Fitting an antibody Fv to an HTH hxlR-type protein

A tryptophan stood out at this site, set in a helix just ahead of a run of glutamates and aspartates. The target was an HTH hxlR-type domain-containing protein from Actinomycetes, possibly just one domain of it. Nothing was measured: the complexes were modelled, and every outcome was a computed estimate from their interfaces.

Target: MHTVPDLRAHGGADAFLRNCASRAVLDLLTNKWVCLVVGALRPGTMRFGELRRRLDGVTQKMLTQTLRDLERAGLVHRAVYPSVPPRVEYSLTPLGQNVAGLMDAIRVWSEEHIDDIRTAQEAYDTKAGEELQPV

Starting Fv: VH: EVKLDETGGGLVQPGRPMKLSCVASGFDISDKYMNWVRQSPEKGLEWVAQIAPEYYFYETYYSDSVKGRFTISRDDSKSSVYLQMNNLRVEDMGIYYCTGLYRHTLYWGQGTSVTVSS VL: DVVMTQTPLSLPVSLGDQASISCRSSQSLENFLGLILVRWYLQKPGQSPKVLIYKASNRASGVPDRFSGSGSGTDFTLKISRVEAEDLGVYFCSQYLTYQYTFGGGTKLEIK

Modelled complex:
């Protein structure tokens, strides 16, 4: 039996979740722009402008911050080539490729089963409508 | 009945553009990933491009052989997928198929022929 | 890119024979969920390809049970237990581990 935690010190379940290392990783990996940038870099190296054109709706500020977060996490490698103007390229690290593989698996599962999900939703909605009818 | 119908192929000179269209019927493409795949006698089947559904922001993907020259797009209200092909080369010649996955079956259209010749 | 190497290139058979077609990938085709992402197709003369097998061993709807797929890791096999005239055409394997699909070079099944 573990000791009862001091609820004042931890704020209950919410404090526990704030201290969980896996939550910090999940927060990064569920970010929309993180997912889209990792997906875009899966095939190979891209420049900032190519990424921005690929990712409709991303601002320069948001893409810059996303790439910095990914570089800081060790998922993206940033290469700077001295030219006029300087050329900056981004690629996935080995850890980044591993994460991309996980994301690809989720995407394939979703593509394969979206119709199974739609069928179940339709069945539920039909049954719910029948149960609500007065008779 | 599920169908994919490609149109827009034909004879084109090297360096010229061409636009292919694919119309789907018998299923809703709005939540589907859609692809173009081409076939030539010398190279066999080659994946060309993919476009994600709306909820994944229509993200696009291209093979290295067509990057920068081809653009895939879609109009879900017309149940249609397009392939804009710019700066066509002889090696782009072949039959182009539109594909989509529905209920565990990958459907292919009948294909549209693209001939690149001077 | 994931390379798919398919053998043989041509497979002459008599009706009623067993046929076996091999496909080898340059890397494992198993994803994080343990799914083996290989499809097999038949293209009959004058037609577009049609899927026979998905996830390495699952028969698509309407495909006769004389067709079977097997394999793991990098080695995959399509077997036809009793070849019929309607089975003639070119067979392709493909991988769909990612959106960057790649295809084998094809195997022509023909009657001698």

Numbering ran sequentially along each chain. Below, binder residues carry VH or VL, and unlabelled residues belong to the target. Each mutant was built on and compared with the template, meaning the best design up to then.

VL K55Q replaced a lysine that rested against Glu112. Predicted binding was about the same, so the template stayed. The glutamine hydrogen-bonded to Glu112, apparently an even trade.

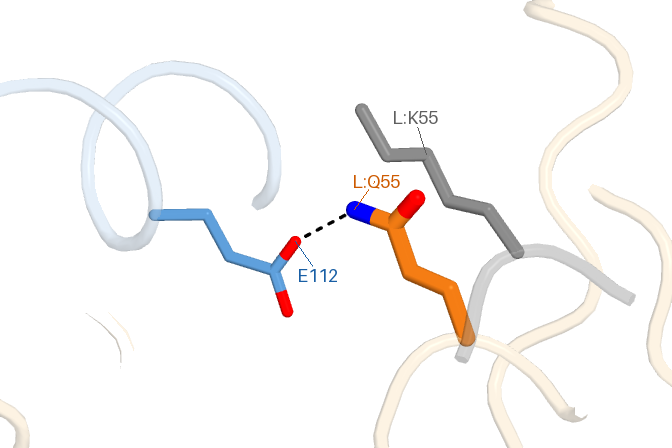
VL K55Q beside Glu112, with the old side chain gray, the new one orange and the target blue. Throughout, dashed lines are the polar contacts of just the one model drawn; the discussion ignores those that don't recur across predictions.

VH D31T + VL N31V + VL F32H changed three contact residues. VH Asp31 had touched Ile114 and formed a salt bridge with Arg118, VL Asn31 had met Ala105, and VL Phe32 had covered Asn98, Gly101 and Leu102. The mutant ranked worse and was dropped. It could not be placed reliably on the target, so no particular replacement could be blamed.

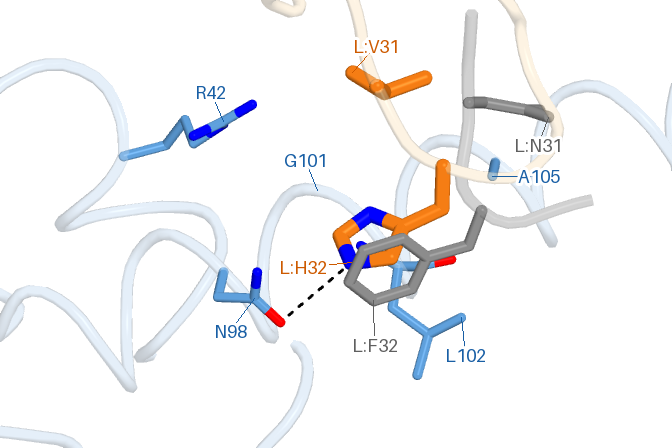
VL F32H and VL N31V with Arg42, Asn98, Gly101, Leu102 and Ala105.

VL Y54R replaced a framework tyrosine that only grazed Glu112. This mutant was predicted to bind more tightly and became the template. The arginine formed a salt bridge with Glu112, probably the source of the gain. VH Tyr56 also reached Cys35, while VL Lys55 lost its packing against Glu112.

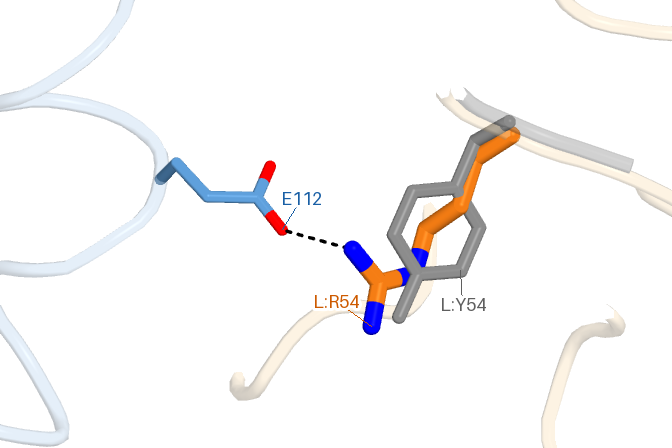
VL Y54R next to Glu112.

VH T105I + VL R54Y + VL Y96R removed that salt bridge, along with a threonine lacking any consistent target contact and a tyrosine that brushed Val108. Predicted binding was stronger, and this became the template. VL Arg96 paired with Glu111 despite lying near the positive Arg107. VH Ile105 stayed off the target, but VH Leu101 gained contact with Glu112 and VH His104 with Asp116. The new salt bridge was a plausible contributor, though it was never tested alone.

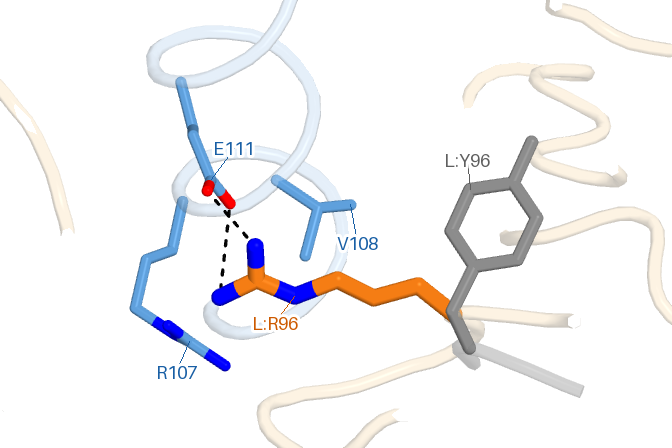
VL Y96R among Arg107, Val108 and Glu111.

VL Y99T shortened a CDR-L3 residue that lightly touched Arg107. The ranking hardly moved, and the template was kept. The threonine settled against Arg107, but VL Thr98 lost its backbone hydrogen bond to that residue, perhaps cancelling any benefit.

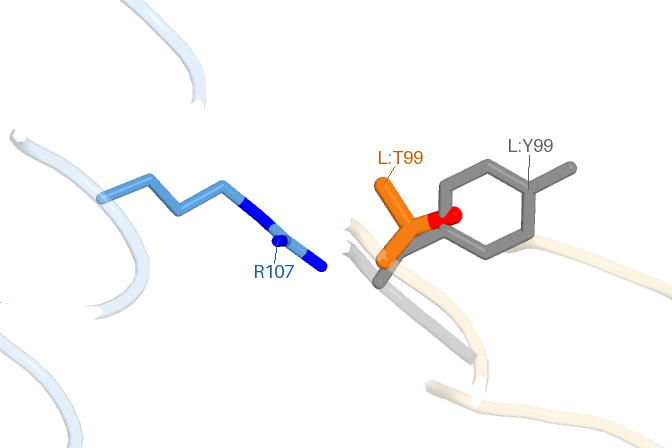
VL Y99T beside Arg107.

VH L101G + VH I105T + VL R96Y removed the leucine lying against Glu111 and Glu112, the noncontacting isoleucine and the arginine paired with Glu111. The mutant ranked far worse and was discarded. No dependable binding arrangement emerged. It amounted to the starting design plus VH L101G, which cast suspicion on the glycine, although two earlier replacements were also undone.

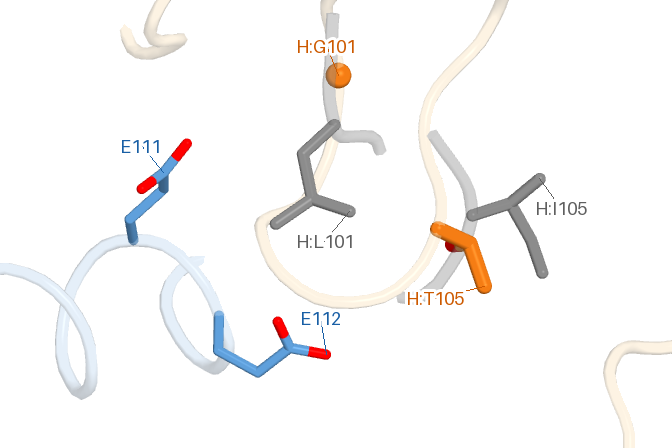
VH L101G and VH I105T with Glu111 and Glu112, the mutant overlaid on the template's pose.

VH L101F + VH Y102D + VL Y54Q replaced the same leucine, a tyrosine resting on Asp115 and the tyrosine skimming Glu112. Predicted binding was much weaker, so none was kept. VH Phe101 still met both glutamates and VL Gln54 made no lasting contact, but VH Asp102 put a negative charge beside Asp115. VH His104 also lost interactions with Glu112 and Asp116. Repulsion may have unsettled CDR-H3.

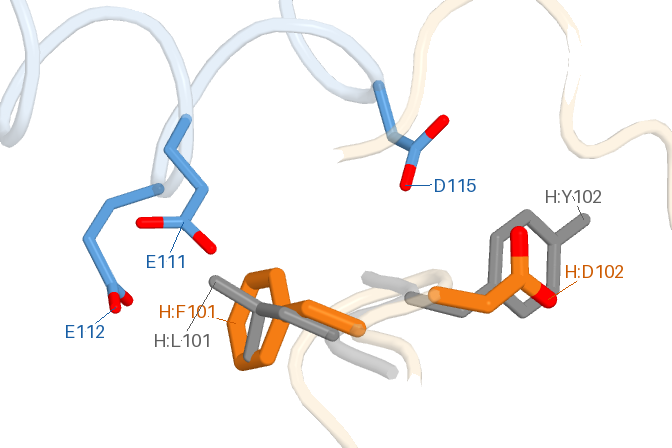
VH L101F and VH Y102D facing Glu111, Glu112 and Asp115.

In VH H104I + VL L35W + VL T98E, the outgoing histidine had hydrogen-bonded to Glu112 and Asp116. The leucine had touched Val108, Trp109 and His113, and the threonine had met Asp104 and bonded to Arg107 through its backbone. The combination was predicted to weaken binding and was set aside. VL Trp35 added contact with Glu112 and VL Glu98 formed a salt bridge with Arg42, but VH Ile104 scarcely reached Glu112. Losing the histidine's hydrogen bonds may have outweighed those additions.

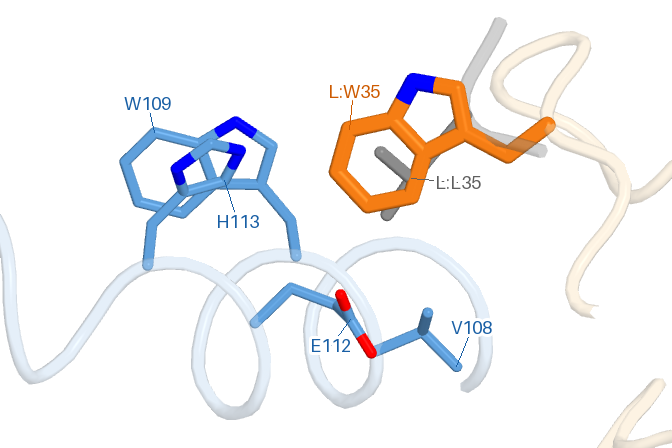
VL L35W with Val108, Trp109, Glu112 and His113.

VL L37K + VL L97M + VL T98N replaced a leucine against Val108 and Glu112, another just within reach of Val108, and the same threonine. It ranked worse, leaving the template in place. VL Lys37 formed salt bridges with Glu111 and Glu112, VL Met97 made only slight contact, and VL Asn98 hydrogen-bonded to Arg42. Meanwhile VL Leu35 and VL Lys55 lost contacts with His113, and VH His104 its packing with Asp116. Extra charge pairs evidently did not guarantee a better overall fit.

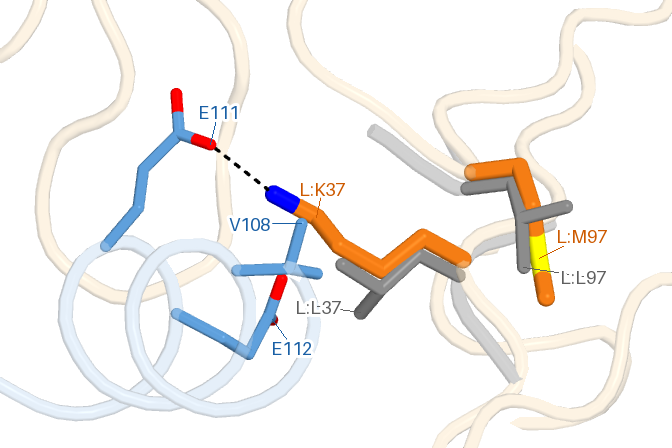
VL L37K and VL L97M near Val108, Glu111 and Glu112.

VL E30L changed a CDR-L1 glutamate with no regular target contact. Predicted binding was essentially unchanged, and the replacement was not adopted. The leucine found no partner either.

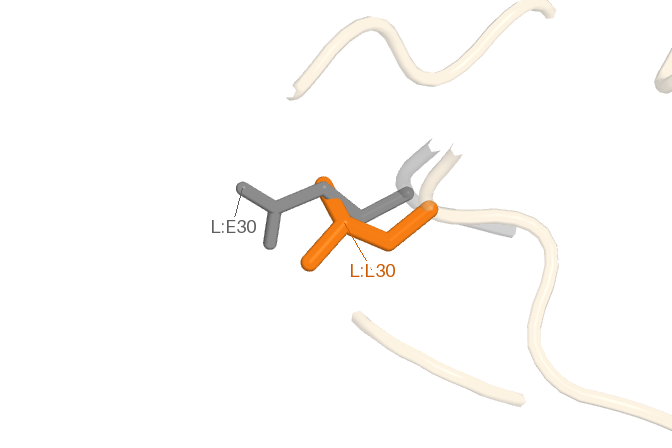
VL E30L, with no target residue near enough to draw.

VH Y56F + VH F57L + VH E59M reworked CDR-H2. The tyrosine had rested on Arg107 and the phenylalanine on Lys32 and Leu36, while the glutamate had touched Leu36 and paired with Arg54. The mutant was predicted to bind more tightly and took over as the template. All three new side chains met Leu36, with VH Leu57 also reaching Trp33 and Leu55, and VH Met59 covering Gly39 and Ala40. VH Tyr61 gained contact with Pro43 and a hydrogen bond to the Gly39 backbone. Burying this nonpolar patch was probably worth more than the lost salt bridge.

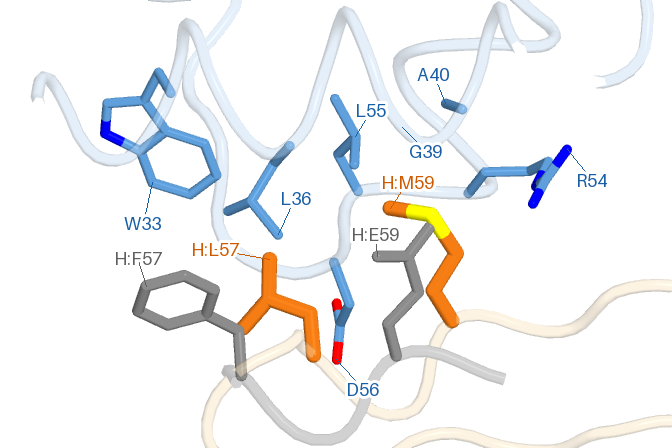
VH F57L and VH E59M with Trp33, Leu36, Gly39, Ala40, Arg54, Leu55 and Asp56.

VL F32P removed the ring spanning Asn98, Gly101 and Leu102. It ranked about level with the template, which was retained. The proline touched Leu102 and Ala105, so an aromatic ring seemed dispensable here.

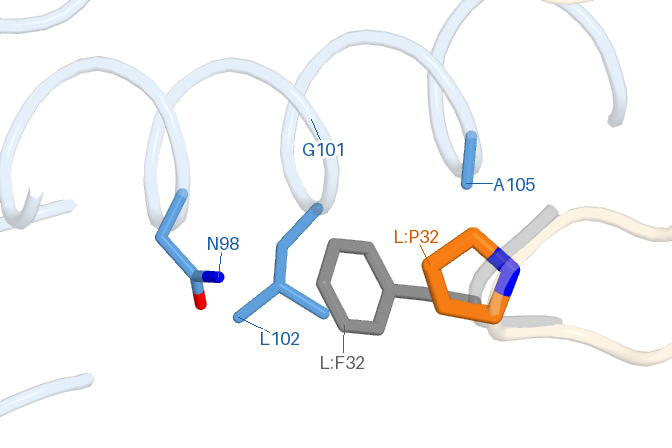
VL F32P with Asn98, Gly101, Leu102 and Ala105.

VH M59E + VH L101T + VL T98I replaced the methionine over Leu36, Gly39 and Ala40, the leucine against Glu111 and Glu112, and the threonine at Asp104. This set was predicted to weaken binding greatly and was rejected. VH Glu59 paired with Arg107 but left Gly39 and Ala40, VH Thr101 only brushed Glu111 and Asp115, and VL Ile98 kept the Asp104 contact. Hydrogen bonds from VH Thr60 and VH Tyr61 also disappeared. Packing had probably suffered in two regions at once.

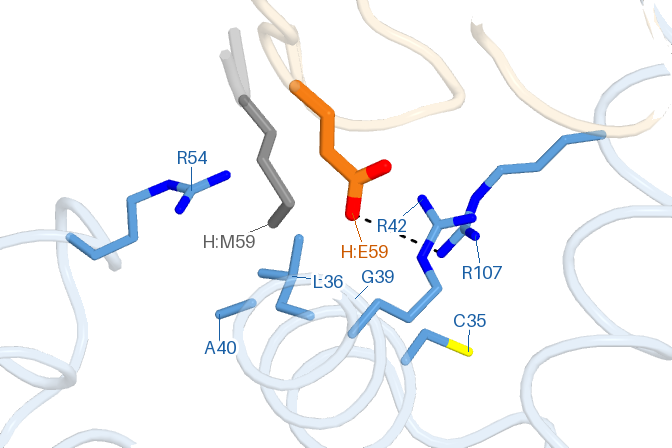
VH M59E with Cys35, Leu36, Gly39, Ala40, Arg42, Arg54 and Arg107.

VH L101E + VL R96K + VL Y99F changed that leucine, the arginine that touched Val108 and paired with Glu111, and a tyrosine now lying against Arg42 and Pro43. Predicted binding was far weaker, and the template stood. VH Glu101 sat near Glu112, making repulsion a likely factor. VL Lys96 kept the salt bridge but lost Val108, and VL Phe99 kept only Arg42.

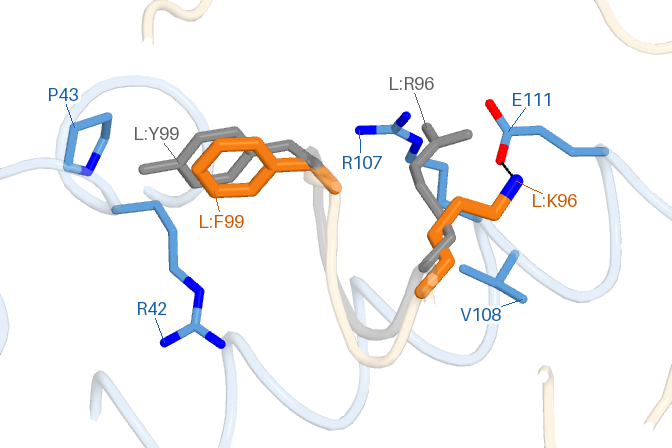
VL R96K and VL Y99F with Arg42, Pro43, Arg107, Val108 and Glu111.

VH M59Q put a polar side chain of similar size in place of the methionine covering Leu36, Gly39 and Ala40. It was predicted to bind more weakly and was not kept. The glutamine touched Leu36 and hydrogen-bonded to its backbone, but lost Gly39 and Ala40. As a lone replacement, it gave the clearest sign that this position favored nonpolar coverage.

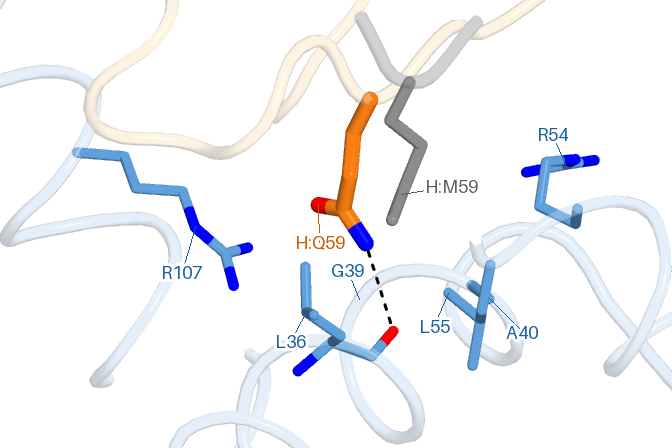
VH M59Q with Leu36, Gly39, Ala40, Arg54, Leu55 and Arg107.

The best design overall carried VH Y56F + VH F57L + VH E59M + VH T105I + VL Y96R. It ranked far better than the start, with a confidently predicted interface.

Final Fv: VH: EVKLDETGGGLVQPGRPMKLSCVASGFDISDKYMNWVRQSPEKGLEWVAQIAPEYFLYMTYYSDSVKGRFTISRDDSKSSVYLQMNNLRVEDMGIYYCTGLYRHILYWGQGTSVTVSS VL: DVVMTQTPLSLPVSLGDQASISCRSSQSLENFLGLILVRWYLQKPGQSPKVLIYKASNRASGVPDRFSGSGSGTDFTLKISRVEAEDLGVYFCSQRLTYQYTFGGGTKLEIK

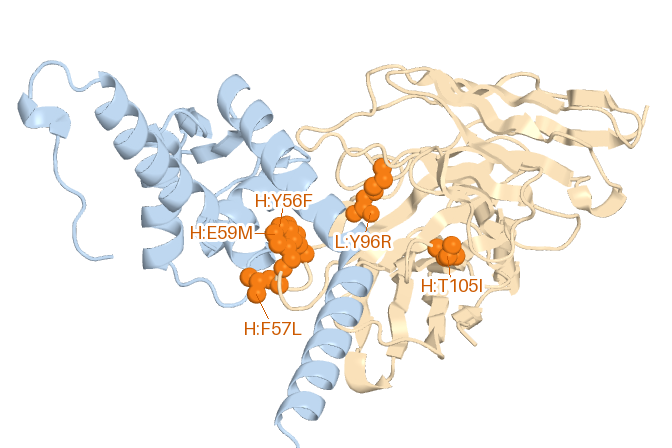
The final complex, target pale blue and binder pale orange, with side chains differing from the start as orange spheres.

The predictions favored nonpolar side chains at VH 56, 57 and 59 over the patch around Trp33, Leu36, Gly39 and Ala40, with the best evidence for VH Met59. At the acidic helix, they favored arginine at VL 96 facing Glu111, hydrogen bonding from VH His104 to Glu112 and Asp116, and leucine at VH 101. Every mutant lacking that leucine ranked far worse, though each carried other replacements. VL Leu33, VL Leu35 and VL Leu37 covered the Val108 and Trp109 surface, while VH Asp31 and VH Lys32 paired with Arg118 and Asp115. VL 30, 32, 55 and 99 each tolerated the single replacement tried. The predictions argued against acidic residues at VH 101 or 102, glutamate or glutamine at VH 59, and adding salt bridges at the expense of existing packing and hydrogen bonds.